The chemical problem at this site on an ArsR family transcriptional regulator from Halodesulfovibrio is that greasy and charged side chains are mixed together. Methionines and leucines sit among acids and arginines, so a binder has to cover nonpolar surface without burying charges that have no partner.

The target sequence: MNNLTQTFKALSDQNRLRIIVTLMEYDELCACQFTELLGIAGATVSRHLGVLHNAGLVQSRKDGRWIFYSLSNTAASCRPVLDWIREEARSCPEVKEDMARLSKILACNPEEICRKQRTGA

The starting nanobody: ELQLVESGGGLVQAGGSLTVSCAASGDVVRHHTFGWSRQAPGKERELVAEIGFLGGQYYADTVKGRFTISRDNAKNTLYLQMNSLKPEDTAMYYCAARWGFRRSVYTHWGQGTQVTVSG

Here is the predicted structure of the unmutated complex.
């Protein structure tokens, strides 16, 4: 029961749902890409990713100084809930806008995105 | 039970174009991510393109700008439009489906359709 409660608490936030939906569609993103997508402070993105990580919904890998986030292997145990979330998200205008913005973000060099955020965010 | 049947393969000259199709049938088809993989003789199977539930797309670097993946959810059909074909694109092309979130974990596969690029 504790793991189930922790999962729903982690999913109970608009920005964390946007992160989860994005990772169901794409393999992985770095924190800078999420910051650009969500339009919120980088520290807030890091906190959201931490909450999702602590709940076992996302995992990370390091590639040099970059950290990339993906859905964890254990997130598959929540498959019925995740299916419901992305079905509901399909008709959501905010998600449609996120997907359009994401195609532009993924066309850019992540190094340039992170540099911009450090100098002018 | 999800079933996948490819069609449209054949012989084409270098620089030419070809579209391969995959008819999908069975349970909850729209929830799956679909992809095209290819395998040349003596080589490992390679993911070429992928299209997600929300329409997100992936392409291998070797085919970017030349190949286009699409899906028609009304017909439950997946397409791969291949332009500017090269002899290196010669392979058996497989349609595949996954529900899982890792790109390397495809659970359903078609029998494949041969694409041969001459010249």
């Amino acid at each position: 029961m504790n793991n189930l409660t922790q999962t729903f608490k982690a999913l109970s936030d608009q920005n964390r749902l946007r992160i989860i939906v994005t990772l169901m569609e794409y393999d992985e993103l770095c924190a800078c890409q999420f910051t650009e997508l969500l339009g919120i402070a980088g520290a807030t993105v890091s906190r959201h990713l931490g909450v999702l990580h602590n709940a076992g919904l996302v995992q990370s890998r390091k590639d040099g100084r970059w950290i990339f986030y993906s859905l964890s292997n254990t997130a598959a145990s929540c498959r019925p809930v995740l299916d419901w979330i992305r079905e509901e998200a399909r008709s959501c205008p905010e998600v449609k806008e996120d997907m359009a913005r994401l195609s532009k973000i993924l066309a850019c060099n992540p190094e340039e995105i992170c540099r911009k955020q450090r100098t002018g965010a | 039970e999800l079933q996948l049947v490819e069609s449209g393969g054949g012989l084409v000259q270098a620089g030419g174009s070809l579209t391969v199709s995959c008819a999908a049938s069975g349970d909850v088809v729209r929830h799956h991510t679909f992809g095209w993989s290819r395998q040349a003789p003596g080589k490992e199977r390679e993911l070429v393109a992928e299209i997600g539930f929300l329409g997100g797309q992936y392409y291998a670097d070797t085919v970017k700008g030349r190949f286009t993946i699409s899906r028609d959810n009304a017909k439950n059909t997946l397409y791969l439009q291949m332009n500017s074909l090269k002899p290196e694109d010669t392979a058996m092309y497989y349609c595949a489906a996954r529900w899982g979130f890792r790109r390397s974990v495809y659970t359903h596969w078609g029998q494949g359709t041969q694409v041969t690029v001459s010249g």

All structures and binding effects here are computed, and none is an experimental measurement. Numbering runs sequentially along each chain rather than by an antibody scheme, and every swap is in the binder.

The first step puts F101Y, R102T and R103T into CDR3, and neither this variant nor the start is predicted to be the better binder. Two positive charges go and hydroxyls arrive, but neither design docks reliably enough to read contacts.

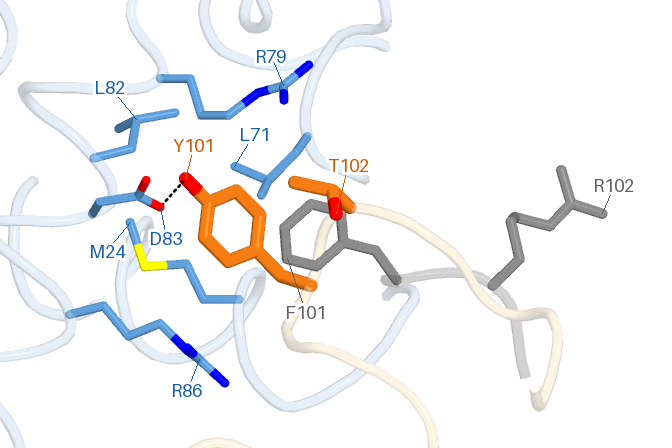
F101Y and R102T near target Met24, Arg79 and Asp83, with old side chains gray, new ones orange and target residues blue. The close-ups each come from a single predicted structure, whose polar contacts are dashed; the description keeps to bonds found in a majority of the models.

With H31D in CDR1 and F53Y in CDR2, the modelled association seems to hold. The added acid and hydroxyl leave the placement uncertain, and the start remains the running best.

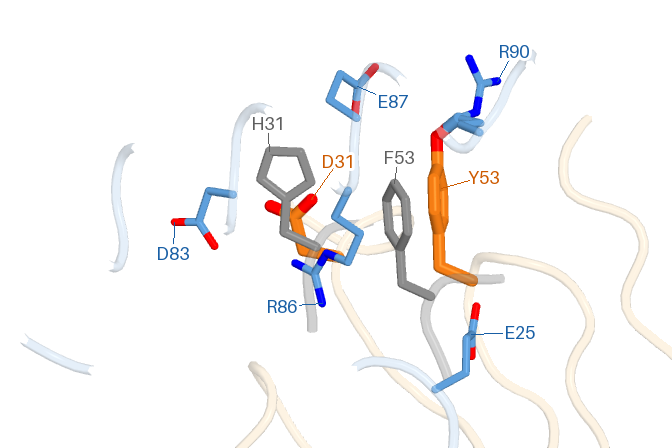
F53Y and H31D with target Arg86, Glu87 and Arg90.

As long as R30S is included, the binder is expected to track the running best closely. Ser30 in CDR1 shows a backbone hydrogen bond to target Arg90, but the swap is not kept.

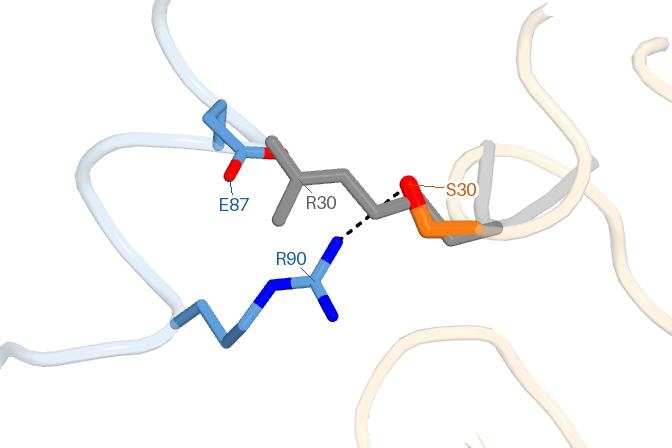
R30S with target Glu87 and Arg90.

Checked in silico, L54Q in CDR2 looks like a downgrade. An amide replaces a hydrophobic side chain, though with no dependable pose, contacts cannot explain the loss.

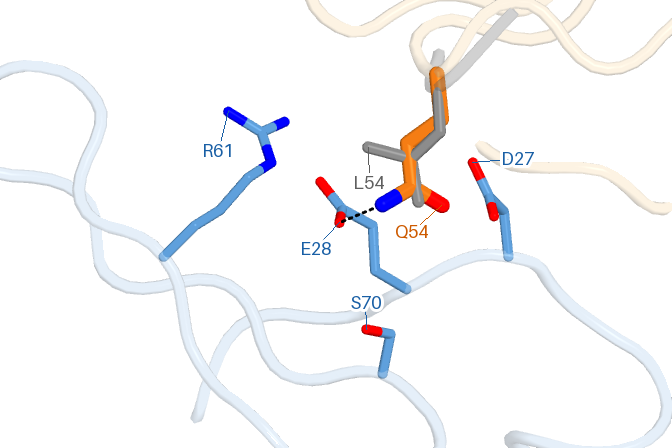
L54Q with target Asp27, Glu28 and Arg61.

Once L54R in CDR2 and W99Y and R103F in CDR3 are in the sequence, predicted affinity is lower. The binder still has no settled position, and the three effects cannot be separated.

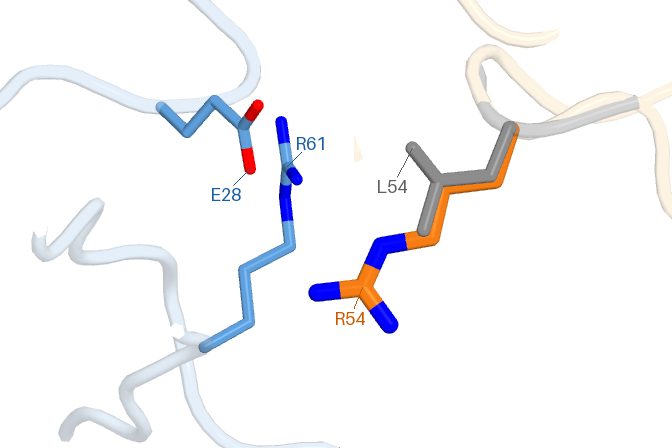
L54R with target Glu28 and Arg61.

Between the running best and the R30N, G56A variant, the better predicted binder is the variant. A defined pose appears, with Asn30 in CDR1 making a backbone hydrogen bond to target Arg90. Ala56 in CDR2 makes one to target Glu25 and nestles against Glu25, Met99 and Leu102. Its methyl may both stiffen the loop and cover nonpolar surface, but neither swap is isolated. Both carry forward.

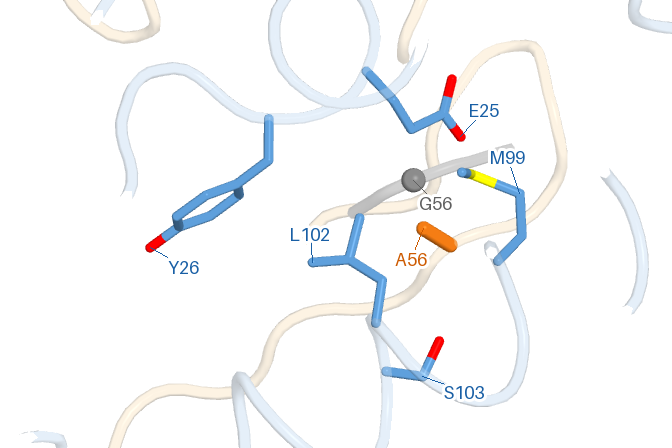
G56A with target Glu25, Met99 and Leu102.

With F101Y, the computed association seems unchanged. Binder Phe101 lies against target Met24, Leu71, Arg79 and Leu82. Tyrosine trades Arg79 for Arg86 and hydrogen bonds to target Asp83. Binder Asn30 and Phe53 lose contacts with target Arg90 and Glu87, respectively, perhaps cancelling the gain. The swap is left out.

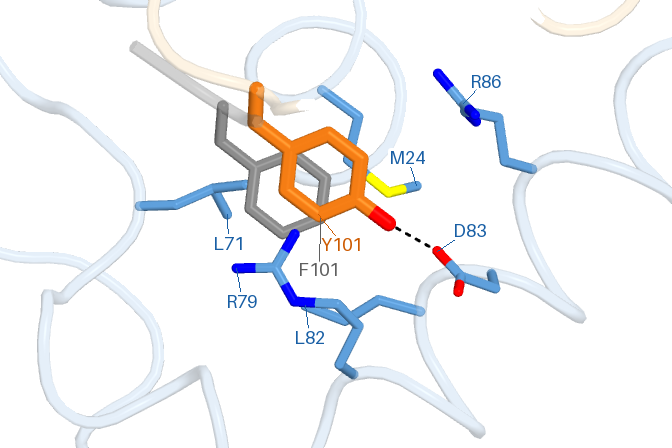
F101Y with target Met24, Leu82 and Asp83.

As long as H31D and F101Y are both included, the binder is predicted to outbind the running best. Binder His31 offered only a backbone hydrogen bond to target Arg86. Asp31 keeps it and adds salt bridges to target Arg86 and Arg90, despite nearby Glu87. Binder Tyr101 rests on target Met24, Arg79 and Leu82.

Since F101Y alone was neutral, the new charge pairing is the likely cause. H31D brought no gain alongside F53Y earlier, so it may need an established pose. Both swaps stay.

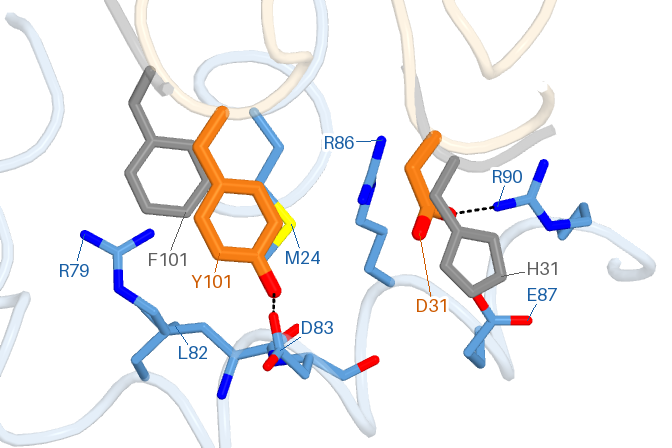
F101Y and H31D with target Met24, Arg86 and Arg90.

Checked in silico, F53Y and Y58A in CDR2 plus G100V in CDR3 look like an upgrade. Binder Phe53 leaned on target Arg86, whereas Tyr53 leans on Arg90 and hydrogen bonds to Glu87 and Arg90, as suits a hydroxyl that can both donate and accept. Binder Ala58 meets target Leu106 where tyrosine had no stable contact, while binder Val100, like the glycine, only grazes the surface. Binder Asp31 gives up its bridge to target Arg90. All three swaps carry forward and share the credit.

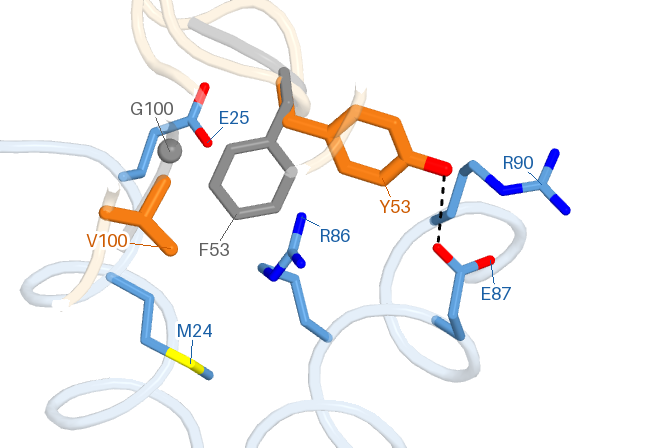
F53Y and G100V with target Met24, Glu87 and Arg90.

Once E50V, G52R and Y53N are in CDR2, predicted affinity is far lower. Binder Glu50 had touched target Tyr26, and Tyr53 had linked target Glu87 and Arg90, but now no reliable pose remains. Arginine might seem a good partner for target Glu25, yet there may be no room for it in place of binder Gly52.

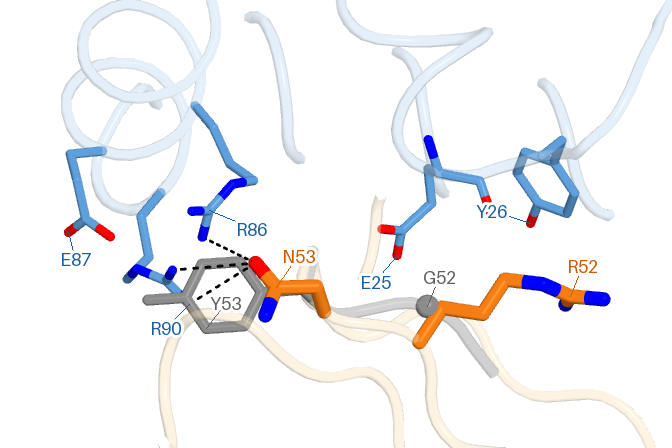
Y53N and G52R with target Glu25, Glu87 and Arg90.

Between the running best and the A58F, V100Q, R103W variant, the better predicted binder is the running best, by far. Binder Arg103 had formed salt bridges with target Asp27 and Glu28 and a hydrogen bond with Ser70. Neither Trp103 nor Phe58 finds a lasting partner, although Gln100 hydrogen bonds to target Glu25. The lost bridges are a plausible cause, though not an isolated one.

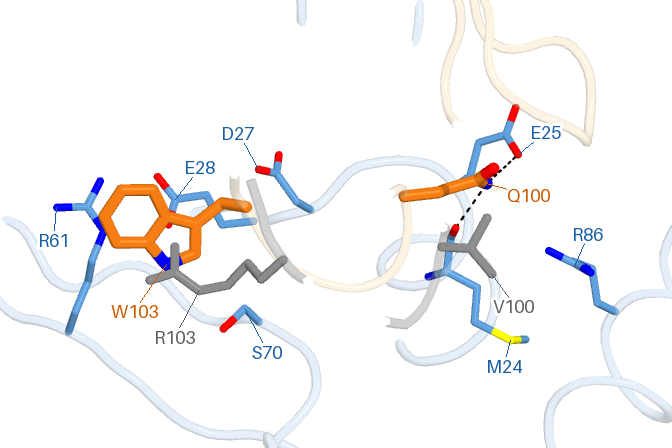
R103W and V100Q with target Glu25, Asp27 and Glu28.

With G52E and Y101N, the modelled association seems to deteriorate sharply. Binder Tyr101 had covered target Met24, Leu71, Arg79 and Leu82 while bonding to Asp83, and the variant no longer docks convincingly. Asparagine is probably too small and polar for that patch, and binder Glu52 could crowd or repel target Glu25.

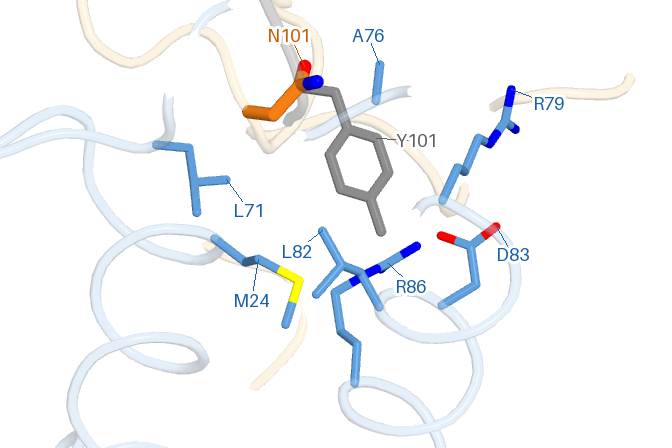
Y101N with target Met24, Leu71, Leu82 and Asp83.

As long as T33I is included in CDR1, the binder is expected to outbind the running best. Threonine only brushed target Met24 and Glu25, while isoleucine sits against Glu25, presumably using the nonpolar stem that even a charged side chain offers. Binder Arg98 also gains a salt bridge to target Asp27, and binder Leu54 exchanges target Ala89 for Arg86, so some of the benefit may be indirect. The swap is kept.

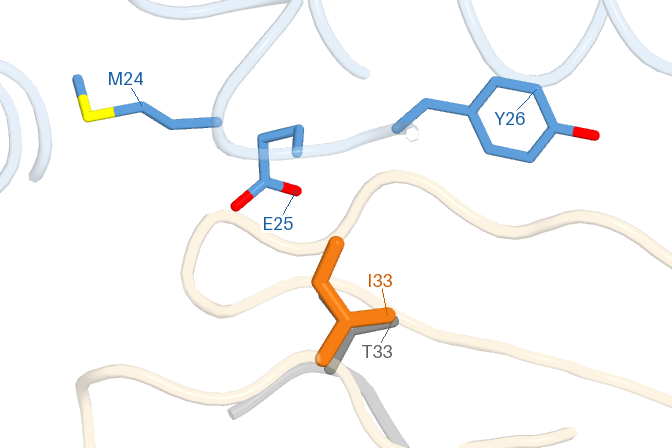
T33I with target Met24, Glu25 and Tyr26.

Checked in silico, Q57T in CDR2 with W99S in CDR3 looks like a downgrade. Thr57 keeps the backbone hydrogen bond to target Ser103 and adds another bond to it. Binder Trp99 had covered target Ala76 and Arg79, whereas serine hardly reaches Arg79. Binder Tyr101 also loses target Leu71 and Ala76, suggesting that the indole helps seat the loop.

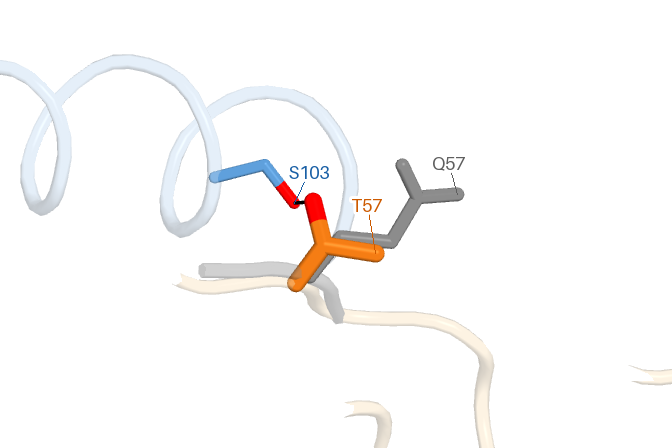
Q57T with target Ser103.

Once Q57T and A58R are in the sequence, computed affinity is lower. Thr57 bonds as before, and Arg58 touches target Tyr26 as well as Leu106. However, binder Glu50, Arg98 and Trp99 lose packing against target Tyr26, Asp27 and Ala76, respectively, so the larger side chain may unsettle the wider fit.

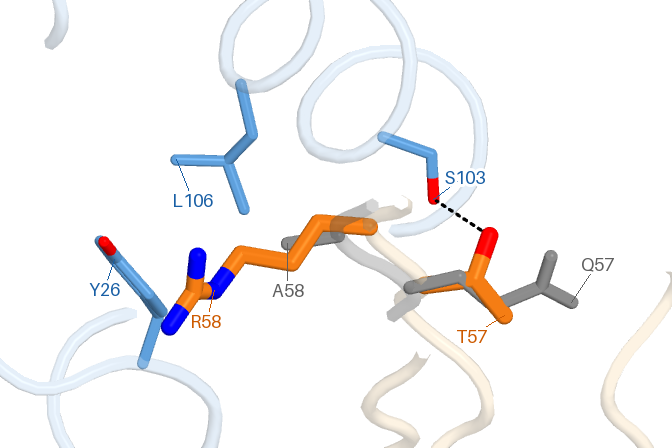
A58R and Q57T with target Tyr26, Ser103 and Leu106.

Between the running best and Q57T alone, neither is the better predicted binder. The extra hydrogen bond to target Ser103 buys nothing evident, perhaps because it merely replaces one to water. That points to W99S and A58R as the liabilities in the previous two steps. Binder Gln57 stays.

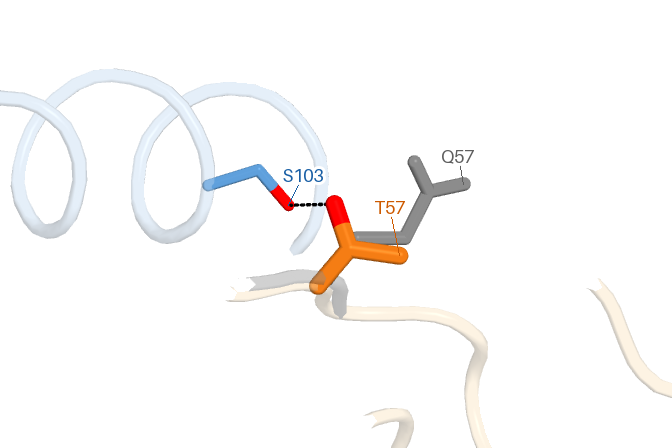
Q57T beside target Ser103.

With D31E in CDR1 and S104N in CDR3, the predicted association seems to hold. The longer acid bridges to target Arg79 instead of Arg86. Asn104 keeps the backbone bond to target Asp27 but trades serine's other hydrogen bond for packing, and binder Arg98 loses its hold on Asp27. These exchanges apparently cost little, and neither swap is adopted.

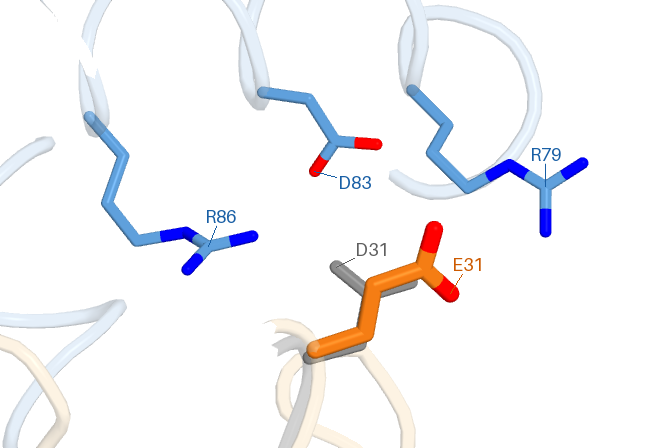
D31E with target Arg79, Asp83 and Arg86.

As long as L54R and R103Y are included, the binder is predicted to fall far short of the running best. Binder Leu54 had lain against target Glu25, Arg86, Arg90 and Met99, where an arginine would face two like charges. Tyr103 cannot replace the salt bridges to target Asp27 and Glu28. Either change could explain why the pose becomes uncertain.

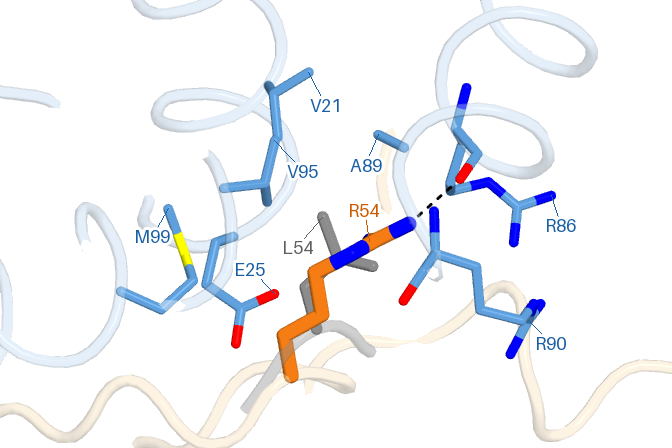
L54R with target Glu25, Arg86, Arg90 and Met99.

The best design overall carries R30N, H31D, T33I, F53Y, G56A, Y58A, G100V and F101Y. It has a confidently modelled interface and is predicted to bind far better than the start.

Its sequence: ELQLVESGGGLVQAGGSLTVSCAASGDVVNDHIFGWSRQAPGKERELVAEIGYLGAQAYADTVKGRFTISRDNAKNTLYLQMNSLKPEDTAMYYCAARWVYRRSVYTHWGQGTQVTVSG

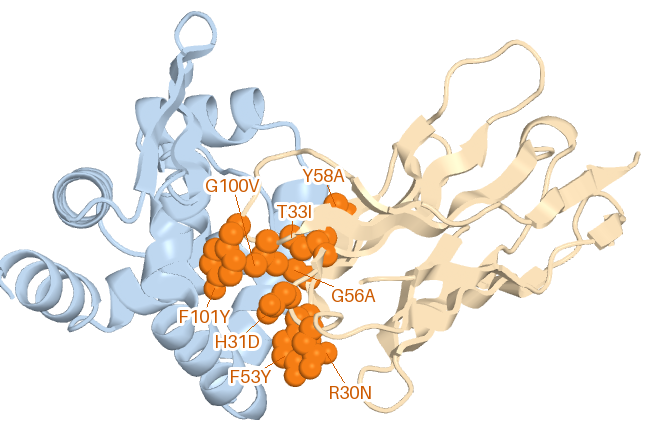
The whole final complex, with the target pale blue, the binder pale orange and side chains that differ from the start as orange spheres.

For this target, the predictions favor a binder whose residues 53 to 56 hold target Glu25 through backbone hydrogen bonds, with binder Ile33 packed alongside and Leu54 and Ala56 covering target Met99. They favor tyrosine at binder position 53 for target Glu87 and Arg90, tryptophan at 99 for Ala76 and Arg79, and an aromatic ring at 101 for Met24, Leu71 and Leu82. The preferred charges are complementary, with an acid at binder position 31 facing the target's helical arginines and binder Arg103 facing target Asp27 and Glu28.

They disfavor glutamine or arginine at binder position 54, large charged residues at 52, bulk at 58, small polar replacements at 99 or 101, and aromatics at 103. Most of those warnings come from combined swaps, so they are less certain than the single-swap results for T33I and L54Q.